# Side-chain changes in a helical minibinder for a Buddleja cystatin domain protein

## The starting design

The starting design is a 93-residue minibinder whose three helices lie against a cystatin domain-containing protein from Buddleja alternifolia. All structures and binding effects described here are computed predictions, and none is an experimental measurement.

Target sequence, possibly one domain of the protein: MAPKPLSLLFVLSVLVASFSYEASAGGEYQRIIDLKDPHVVHIGEFAVTEHNNQNKTTLEFVEIVKGEKQVVAGFNYKLLIAAKDGATSMPNNYEAVIFEDLQSVLKLKSFKIVST

Starting binder sequence: MSLKEKIKRFFEEFEIKLAEKLAEELAKGKGDPEYLWEIFNKMEKELRKKVIRELGDDPEVSLEYAKFALAIYDAFEIFIELLEEELEEEEEQ

Helix 1 rests along the target's greasy N-terminal segment. On helix 2, Trp37 and Asn41 hydrogen-bond to target Asp34 and Asp37 respectively, while Arg48 forms a salt bridge with target Glu100. Helix 3 supplies most of the interface, crossing the target's hairpin from Lys69 to Phe75 and continuing along its N-terminal helix. Each variant alters the binder at several positions and is compared with the best design so far.

## Helix 1 and the contacts along helix 3

It would seem from the prediction that Glu15Lys with Leu18Val leaves affinity much lower. Glu15 only grazes target Phe10, Leu18 has no lasting target contact, and the variant cannot be placed reliably. The contacts do not explain this, though β-branched valine is a poorer helix former than leucine.

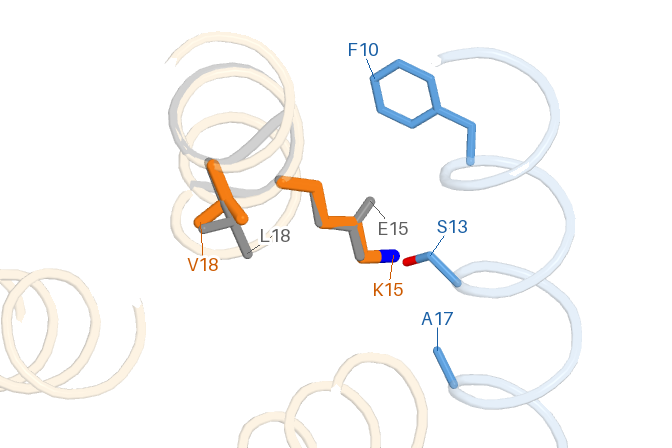
Glu15Lys and Leu18Val near target Phe10, Ser13 and Ala17 in superimposed designs, with old side chains gray, new ones orange and target residues blue. The close-ups each come from a single predicted structure, whose polar contacts are dashed; some don't hold up in repeat predictions, and the text doesn't count them.

The Glu15Lys, Leu63Phe and Leu70Met variant is predicted to be far better able to bind, and becomes the best design so far. Phe63 covers target Val71 as well as Val72, and Met70 adds target Gln70 to the leucine's contacts with Lys69 and Val71. A broad ring and a flexible chain plausibly fit this strand more fully. The pose also shifts, separating the binder from target Ser13 and Ser20, so credit cannot be divided. Lys15 makes no stable contact but is tolerated here, which casts suspicion on Leu18Val in the previous variant.

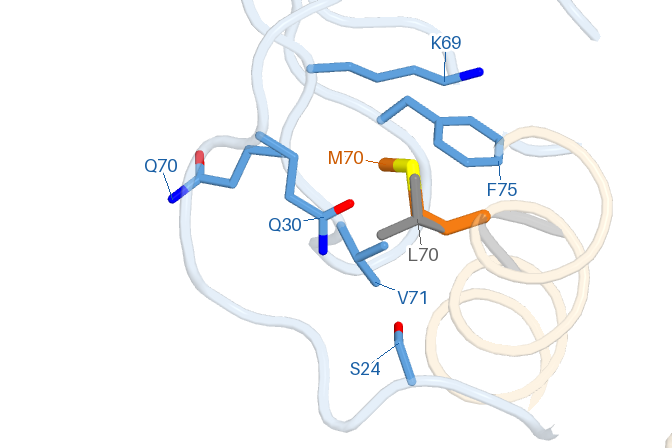
Leu70Met in superimposed designs, with target Ser24, Gln30, Lys69, Gln70, Val71 and Phe75.

For Lys28Arg with Phe63Pro, the modelled consequence is that binding worsens greatly. No dependable pose emerges. Lys28 lies clear of the target, so proline is the likelier cause: it removes the ring from target Val71 and Val72 and lacks the amide hydrogen that a helix normally uses.

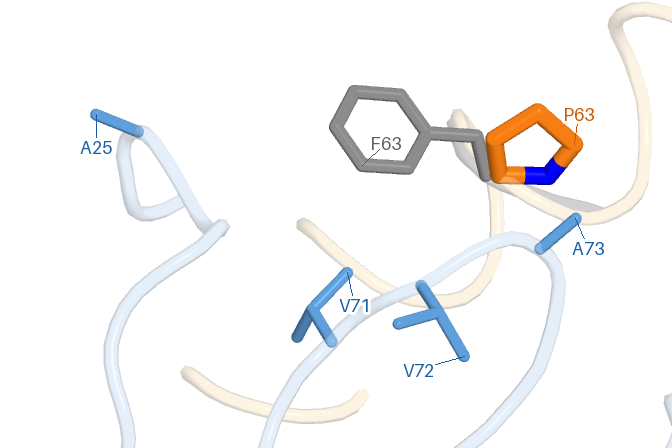
Phe63Pro in superimposed designs, with target Ala25, Val71, Val72 and Ala73.

Ala66Pro with Glu77Ser likely gives a far looser binder, by prediction. Pro66 keeps the alanine's contacts with target Gly74 and Phe75 but exchanges target Val71 for Leu102. Ser77 still touches target Ile33, without the glutamate's hydrogen bonds to the backbone of Ile33 and Asp34. The binder also loses its hold on target Gln103. Helix strain and the shorter polar side chain could both contribute.

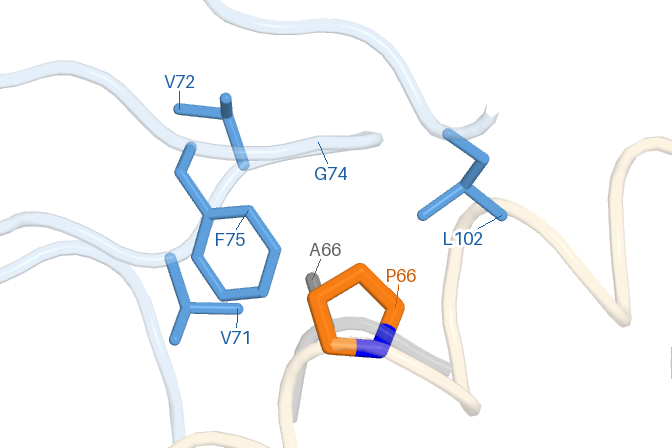
Ala66Pro with target Val71, Val72, Gly74, Phe75 and Leu102.

With Tyr65Met and Leu82Phe, the binder is expected to bind much less tightly. Tyr65 lies against target Leu102, Leu82 has no regular partner on the target, and the variant's placement is uncertain. Losing one ring or accommodating another may disturb packing, but the contacts cannot say which.

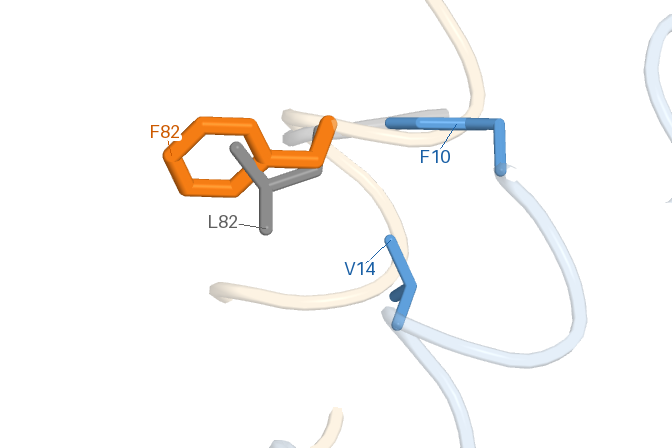
Leu82Phe in superimposed designs, with target Phe10 and Val14.

## The binder's loops and its contacts with target Leu102 and Phe19

What Gly31Tyr and Asp57Ser do to predicted binding is strengthen it, and both are carried forward. Where glycine offers no side chain, Tyr31 reaches target Ala2, Pro3 and Leu8, a nonpolar patch suited to a ring. Ser57 preserves the aspartate's hydrogen bond to target Gln103 without its charge, though it loses contact with target Leu102. Binder Met70 and Asp74 also engage target Gln30. The added packing is a reasonable explanation, but neither mutation is tested alone.

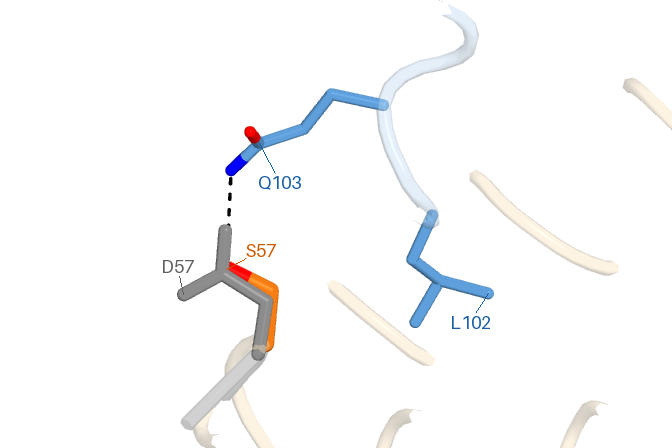
Asp57Ser with target Leu102 and Gln103.

Ala23Pro with Arg48Lys would seem to leave computed affinity far lower. Lys48 keeps the contacts with target Leu102 and Ser104 but loses the salt bridge to Glu100, perhaps because a single amino group cannot span as many partners as arginine's guanidinium. Pro23 sits closer against target Leu12 than alanine does, at the probable cost of distorting helix 1.

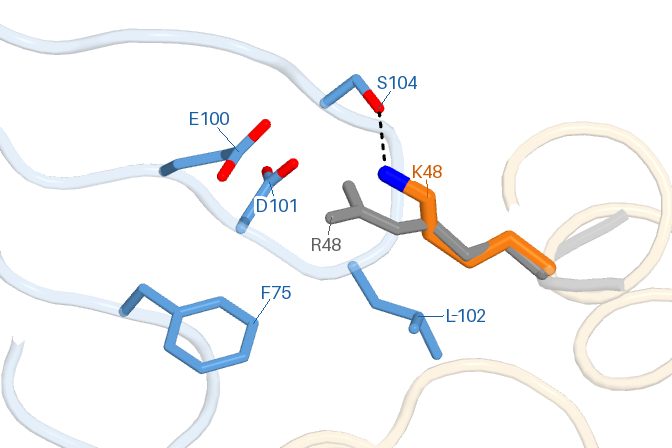
Arg48Lys with target Phe75, Glu100, Asp101, Leu102 and Ser104.

The Lys15Gly and Val61Lys variant is predicted to be less able to bind. By this stage Lys15 lies against target Phe19 and hydrogen-bonds to its backbone, whereas glycine scarcely reaches it and may loosen the helix. Lys61 gives up the valine's faint contact with target Leu102, and the binder's contacts with target Gln30 lapse.

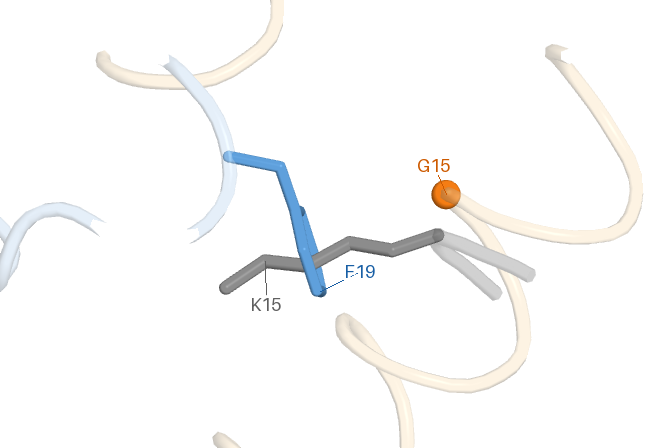
Lys15Gly with target Phe19.

## The target's acidic patch and N-terminal segment

For Trp37His with Lys67Ile, the predicted consequence is a severe loss of binding, with no trustworthy pose. Trp37 both hydrogen-bonds to target Asp34 and covers Asp34, Asp37 and Pro38, a double role that the smaller histidine may be unable to fill. Lys67, which touches target Ala25, is replaced too, so the cause remains open.

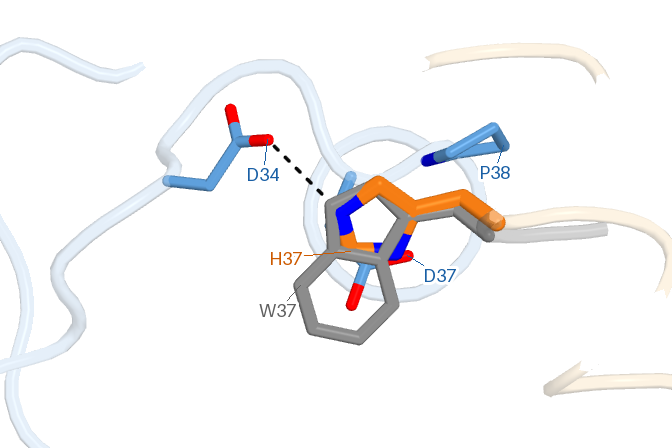
Trp37His with target Asp34, Asp37 and Pro38.

Lys15Met with Lys67Leu is also modelled as a much looser binder. Met15 packs against target Val16 and Phe19 but cannot donate the lysine's hydrogen bond, and Leu67 meets target Val71 instead of Ala25. Helix 1 gains nonpolar contacts, while binder Phe79 leaves target Leu12 and Leu15, and Asp74 releases target Gln30. The new greasy contacts apparently do not compensate.

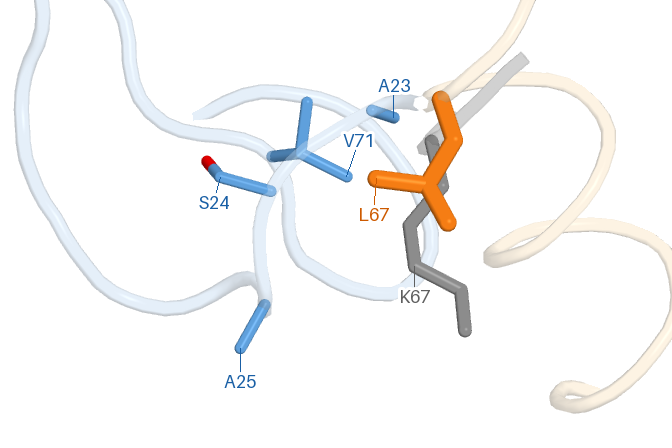
Lys67Leu with target Ala23, Ser24, Ala25 and Val71.

With Pro59Glu and Ile72Val, the binder is expected to bind more tightly, and this variant becomes the best design so far. Glu59 rests on target Ala73, which proline only brushes, while the smaller Val72 draws back from target Phe19. Binder Arg48 adds a hydrogen bond to the backbone of target Asp101, and Ser57 meets target Leu102. Glutamate suits the start of a helix and may help this end settle, although its effect is not separated from the valine's.

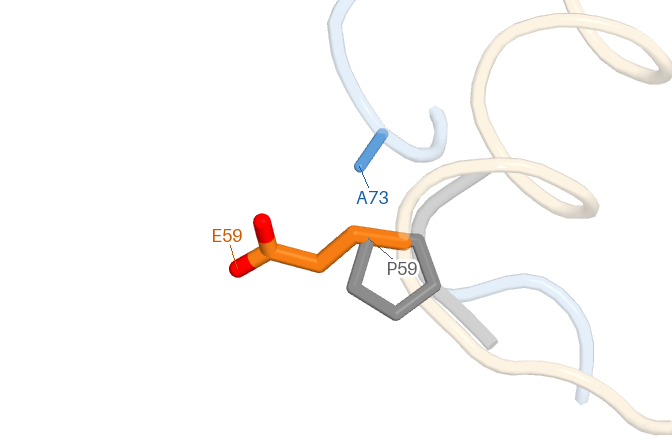
Pro59Glu with target Ala73.

What Tyr31Ile and Tyr73Leu do to predicted binding is weaken it sharply. Yet Ile31 touches target Ala2 and Leu8 as well as Pro3, the tyrosine's only remaining partner. Leu73 settles on target Lys69, replacing a ring loosely bordered by target Ile32, Asp37, Val40 and Lys69. These local contacts explain little, though binder Lys8 loses a salt bridge with target Glu22 and Ser57 leaves target Leu102.

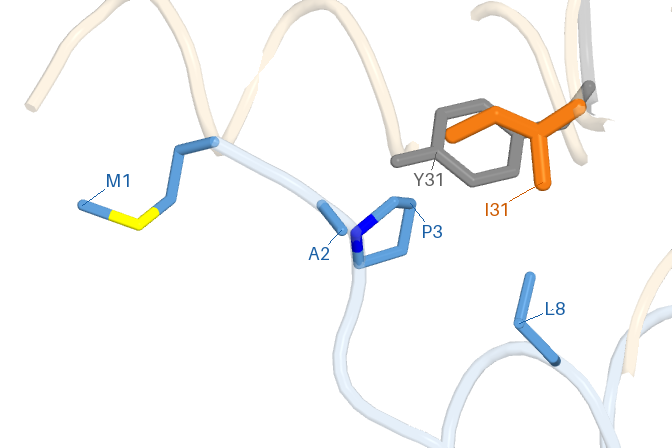
Tyr31Ile with target Met1, Ala2, Pro3 and Leu8.

Tyr65Phe, Lys67Leu and Ala71Pro would seem to leave modelled affinity much lower. Phe65 retains the contact with target Leu102. Leu67 touches target Ala25, but the backbone-to-backbone hydrogen bond between position 67 and target Ser24 is gone. Pro71 adds target Tyr21 to the alanine's contact with Ala23. A mid-helix proline could displace the backbone, consistent with binder Glu77 also losing its bond to target Asp34, though Lys67Leu has accompanied a large loss before.

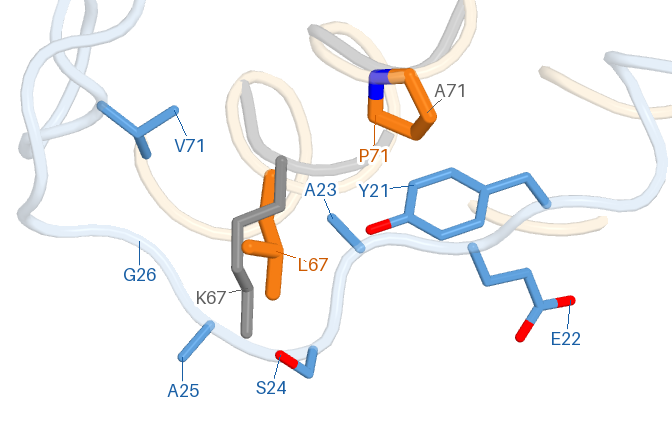
Lys67Leu and Ala71Pro with target Tyr21 through Gly26 and Val71.

The Asn41Ala and Glu77Leu variant is predicted to be far less able to bind and adopts no reliable pose. Asn41 hydrogen-bonds to target Asp37, and Glu77 to the backbone of target Ile33 and Asp34. Neither replacement side chain can do so, which probably leaves this polar patch poorly matched.

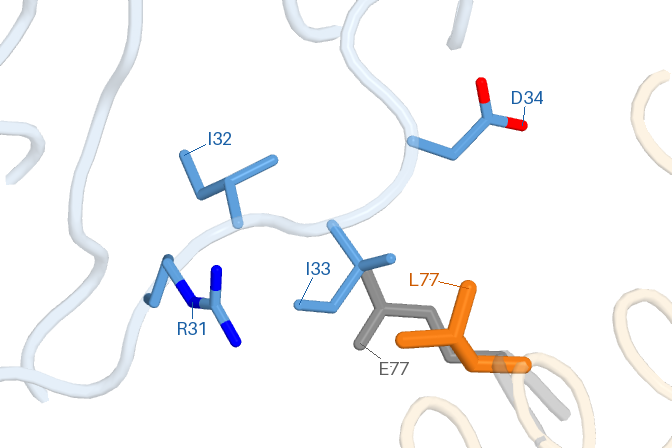
Glu77Leu with target Arg31, Ile32, Ile33 and Asp34.

## The target's Glu22 loop, hairpin and interface edges

For Lys15Gln, Ile52Met and Lys67Asn, the computed consequence is that binding worsens greatly. Gln15 moves its packing and backbone hydrogen bond from target Phe19 to Leu15. Met52 keeps the isoleucine's contacts with target Leu102 and Gln103, while Asn67 loses the bond to target Ser24 and only skims that loop. Binder Ala71 and Ala75 part from target Ala23 and Phe19 respectively, suggesting a poorer fit along this stretch.

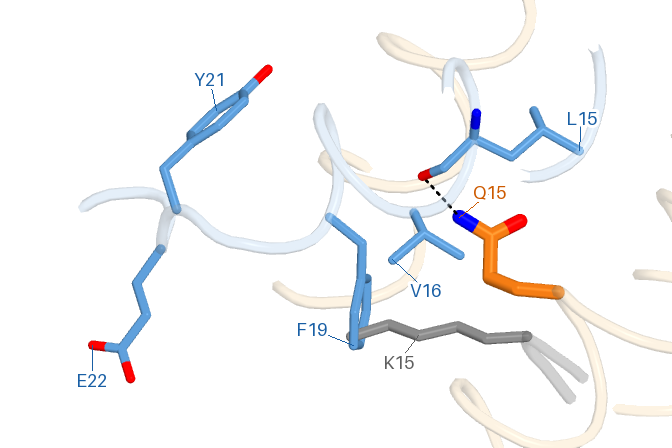
Lys15Gln with target Leu15, Val16, Phe19, Tyr21 and Glu22.

Lys8Tyr with Ser62Val and Ala66His likely gives a far looser binder, and the model finds no convincing pose. Tyrosine cannot reproduce the salt bridge from Lys8 to target Glu22. Ser62 lies against target Ala73, and Ala66 against target Val71, Gly74 and Phe75, so larger side chains may crowd the hairpin.

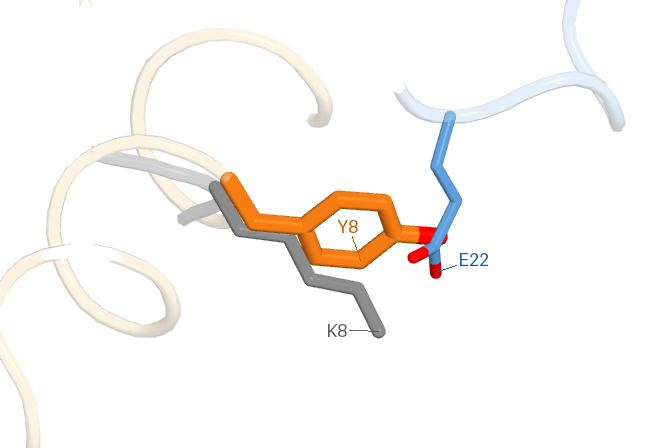
Lys8Tyr in superimposed designs, with target Glu22.

With Lys15Gln and Met70His, the binder is expected to bind much less tightly. Gln15 still touches target Phe19 but again bonds to the backbone of target Leu15. Met70 extends among target Ser24, Gln30, Lys69, Gln70 and Val71, whereas His70 keeps only Gln30 and Val71. A rigid polar ring probably fills this site less well, although the glutamine and a lost salt bridge to target Glu22 may share responsibility.

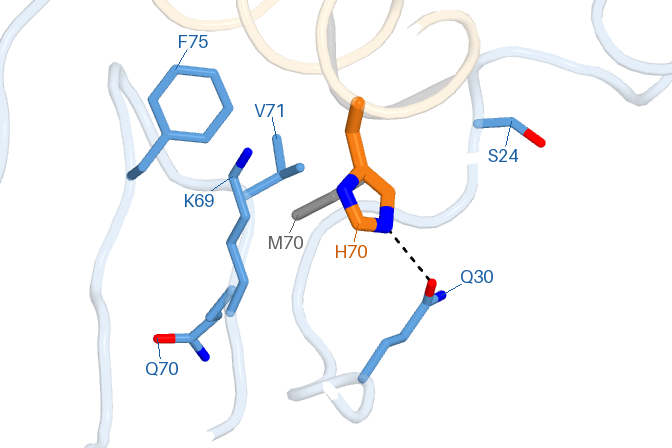
Met70His with target Ser24, Gln30, Lys69, Gln70, Val71 and Phe75.

What Lys45Leu and Ile52Val do to predicted binding is leave it about as it is, and neither is kept. Position 45 only grazes target Ser104 with either side chain. Val52 loses target Gln103 but holds Leu102, which binder Ser62 now also touches. Arg48's bond to target Asp101 lapses, so that bond appears dispensable here.

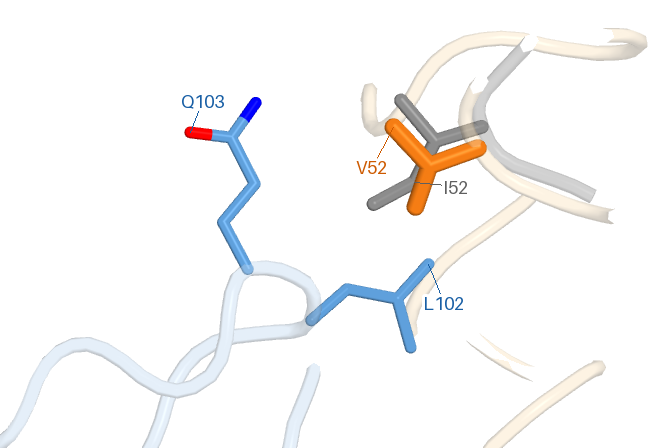
Ile52Val with target Leu102 and Gln103.

It would seem that Phe68Gln with Glu90Ala leaves predicted affinity roughly where it was, and the pair is not adopted. Gln68 gives up the ring's contact with target Ala23. Ala90 loses target Ala2, keeps Pro3 and forms a backbone hydrogen bond with target Met1. Binder Lys8's salt bridge disappears while Tyr73 bonds to target Asp37, so modest gains and losses may cancel.

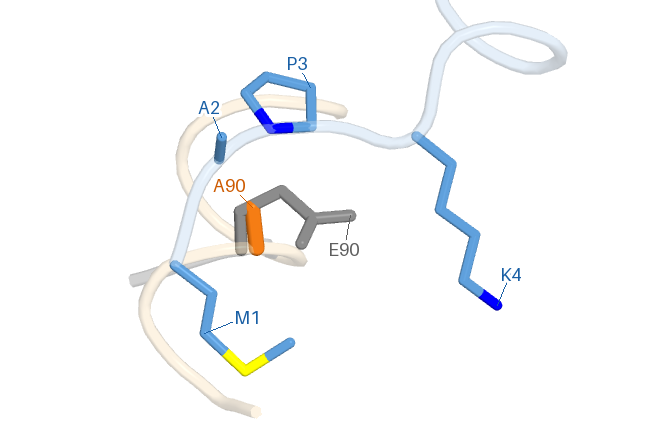
Glu90Ala with target Met1, Ala2, Pro3 and Lys4.

## What the target wants from a binder

The best design overall carries Glu15Lys, Gly31Tyr, Asp57Ser, Pro59Glu, Leu63Phe, Leu70Met and Ile72Val. It is predicted to bind far better than the starting design, with a confidently modelled interface.

Final binder sequence: MSLKEKIKRFFEEFKIKLAEKLAEELAKGKYDPEYLWEIFNKMEKELRKKVIRELGSDEEVSFEYAKFAMAVYDAFEIFIELLEEELEEEEEQ

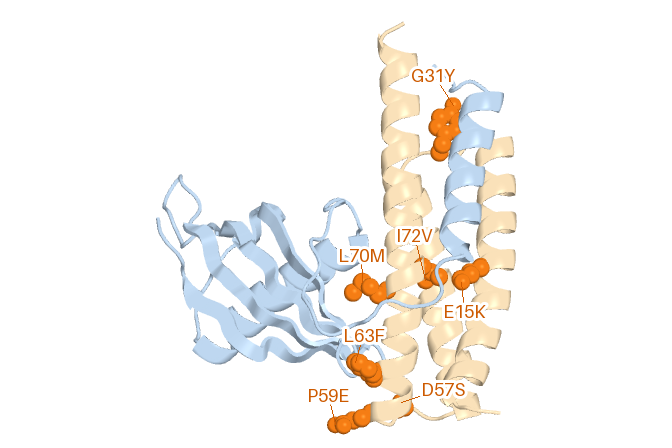
The final complex, with the target pale blue, the binder pale orange and side chains that differ from the start as orange spheres.

The predictions favor a binder that fits closely over the target's hairpin, with an aromatic ring at position 63, flexible methionine at 70 and small residues at 62 and 66. They also favor polar anchors: tryptophan at 37, asparagine at 41 and glutamate at 77 around target Ile33 to Asp37, and arginine at 48 for target Glu100. Lysines at 15 and 67 accompany the best predicted fit to target Phe19 and Ser24, while Tyr31 and Phe79 supply rings for the target's nonpolar N-terminal segment. Positions 45, 68 and 90 appear more permissive, and 52 accepts valine.

The predictions disfavor proline within the helices, added bulk against the hairpin and nonpolar replacements for hydrogen-bonding side chains, even where new contacts appear. Because every variant combines mutations, these preferences remain inferences about individual positions.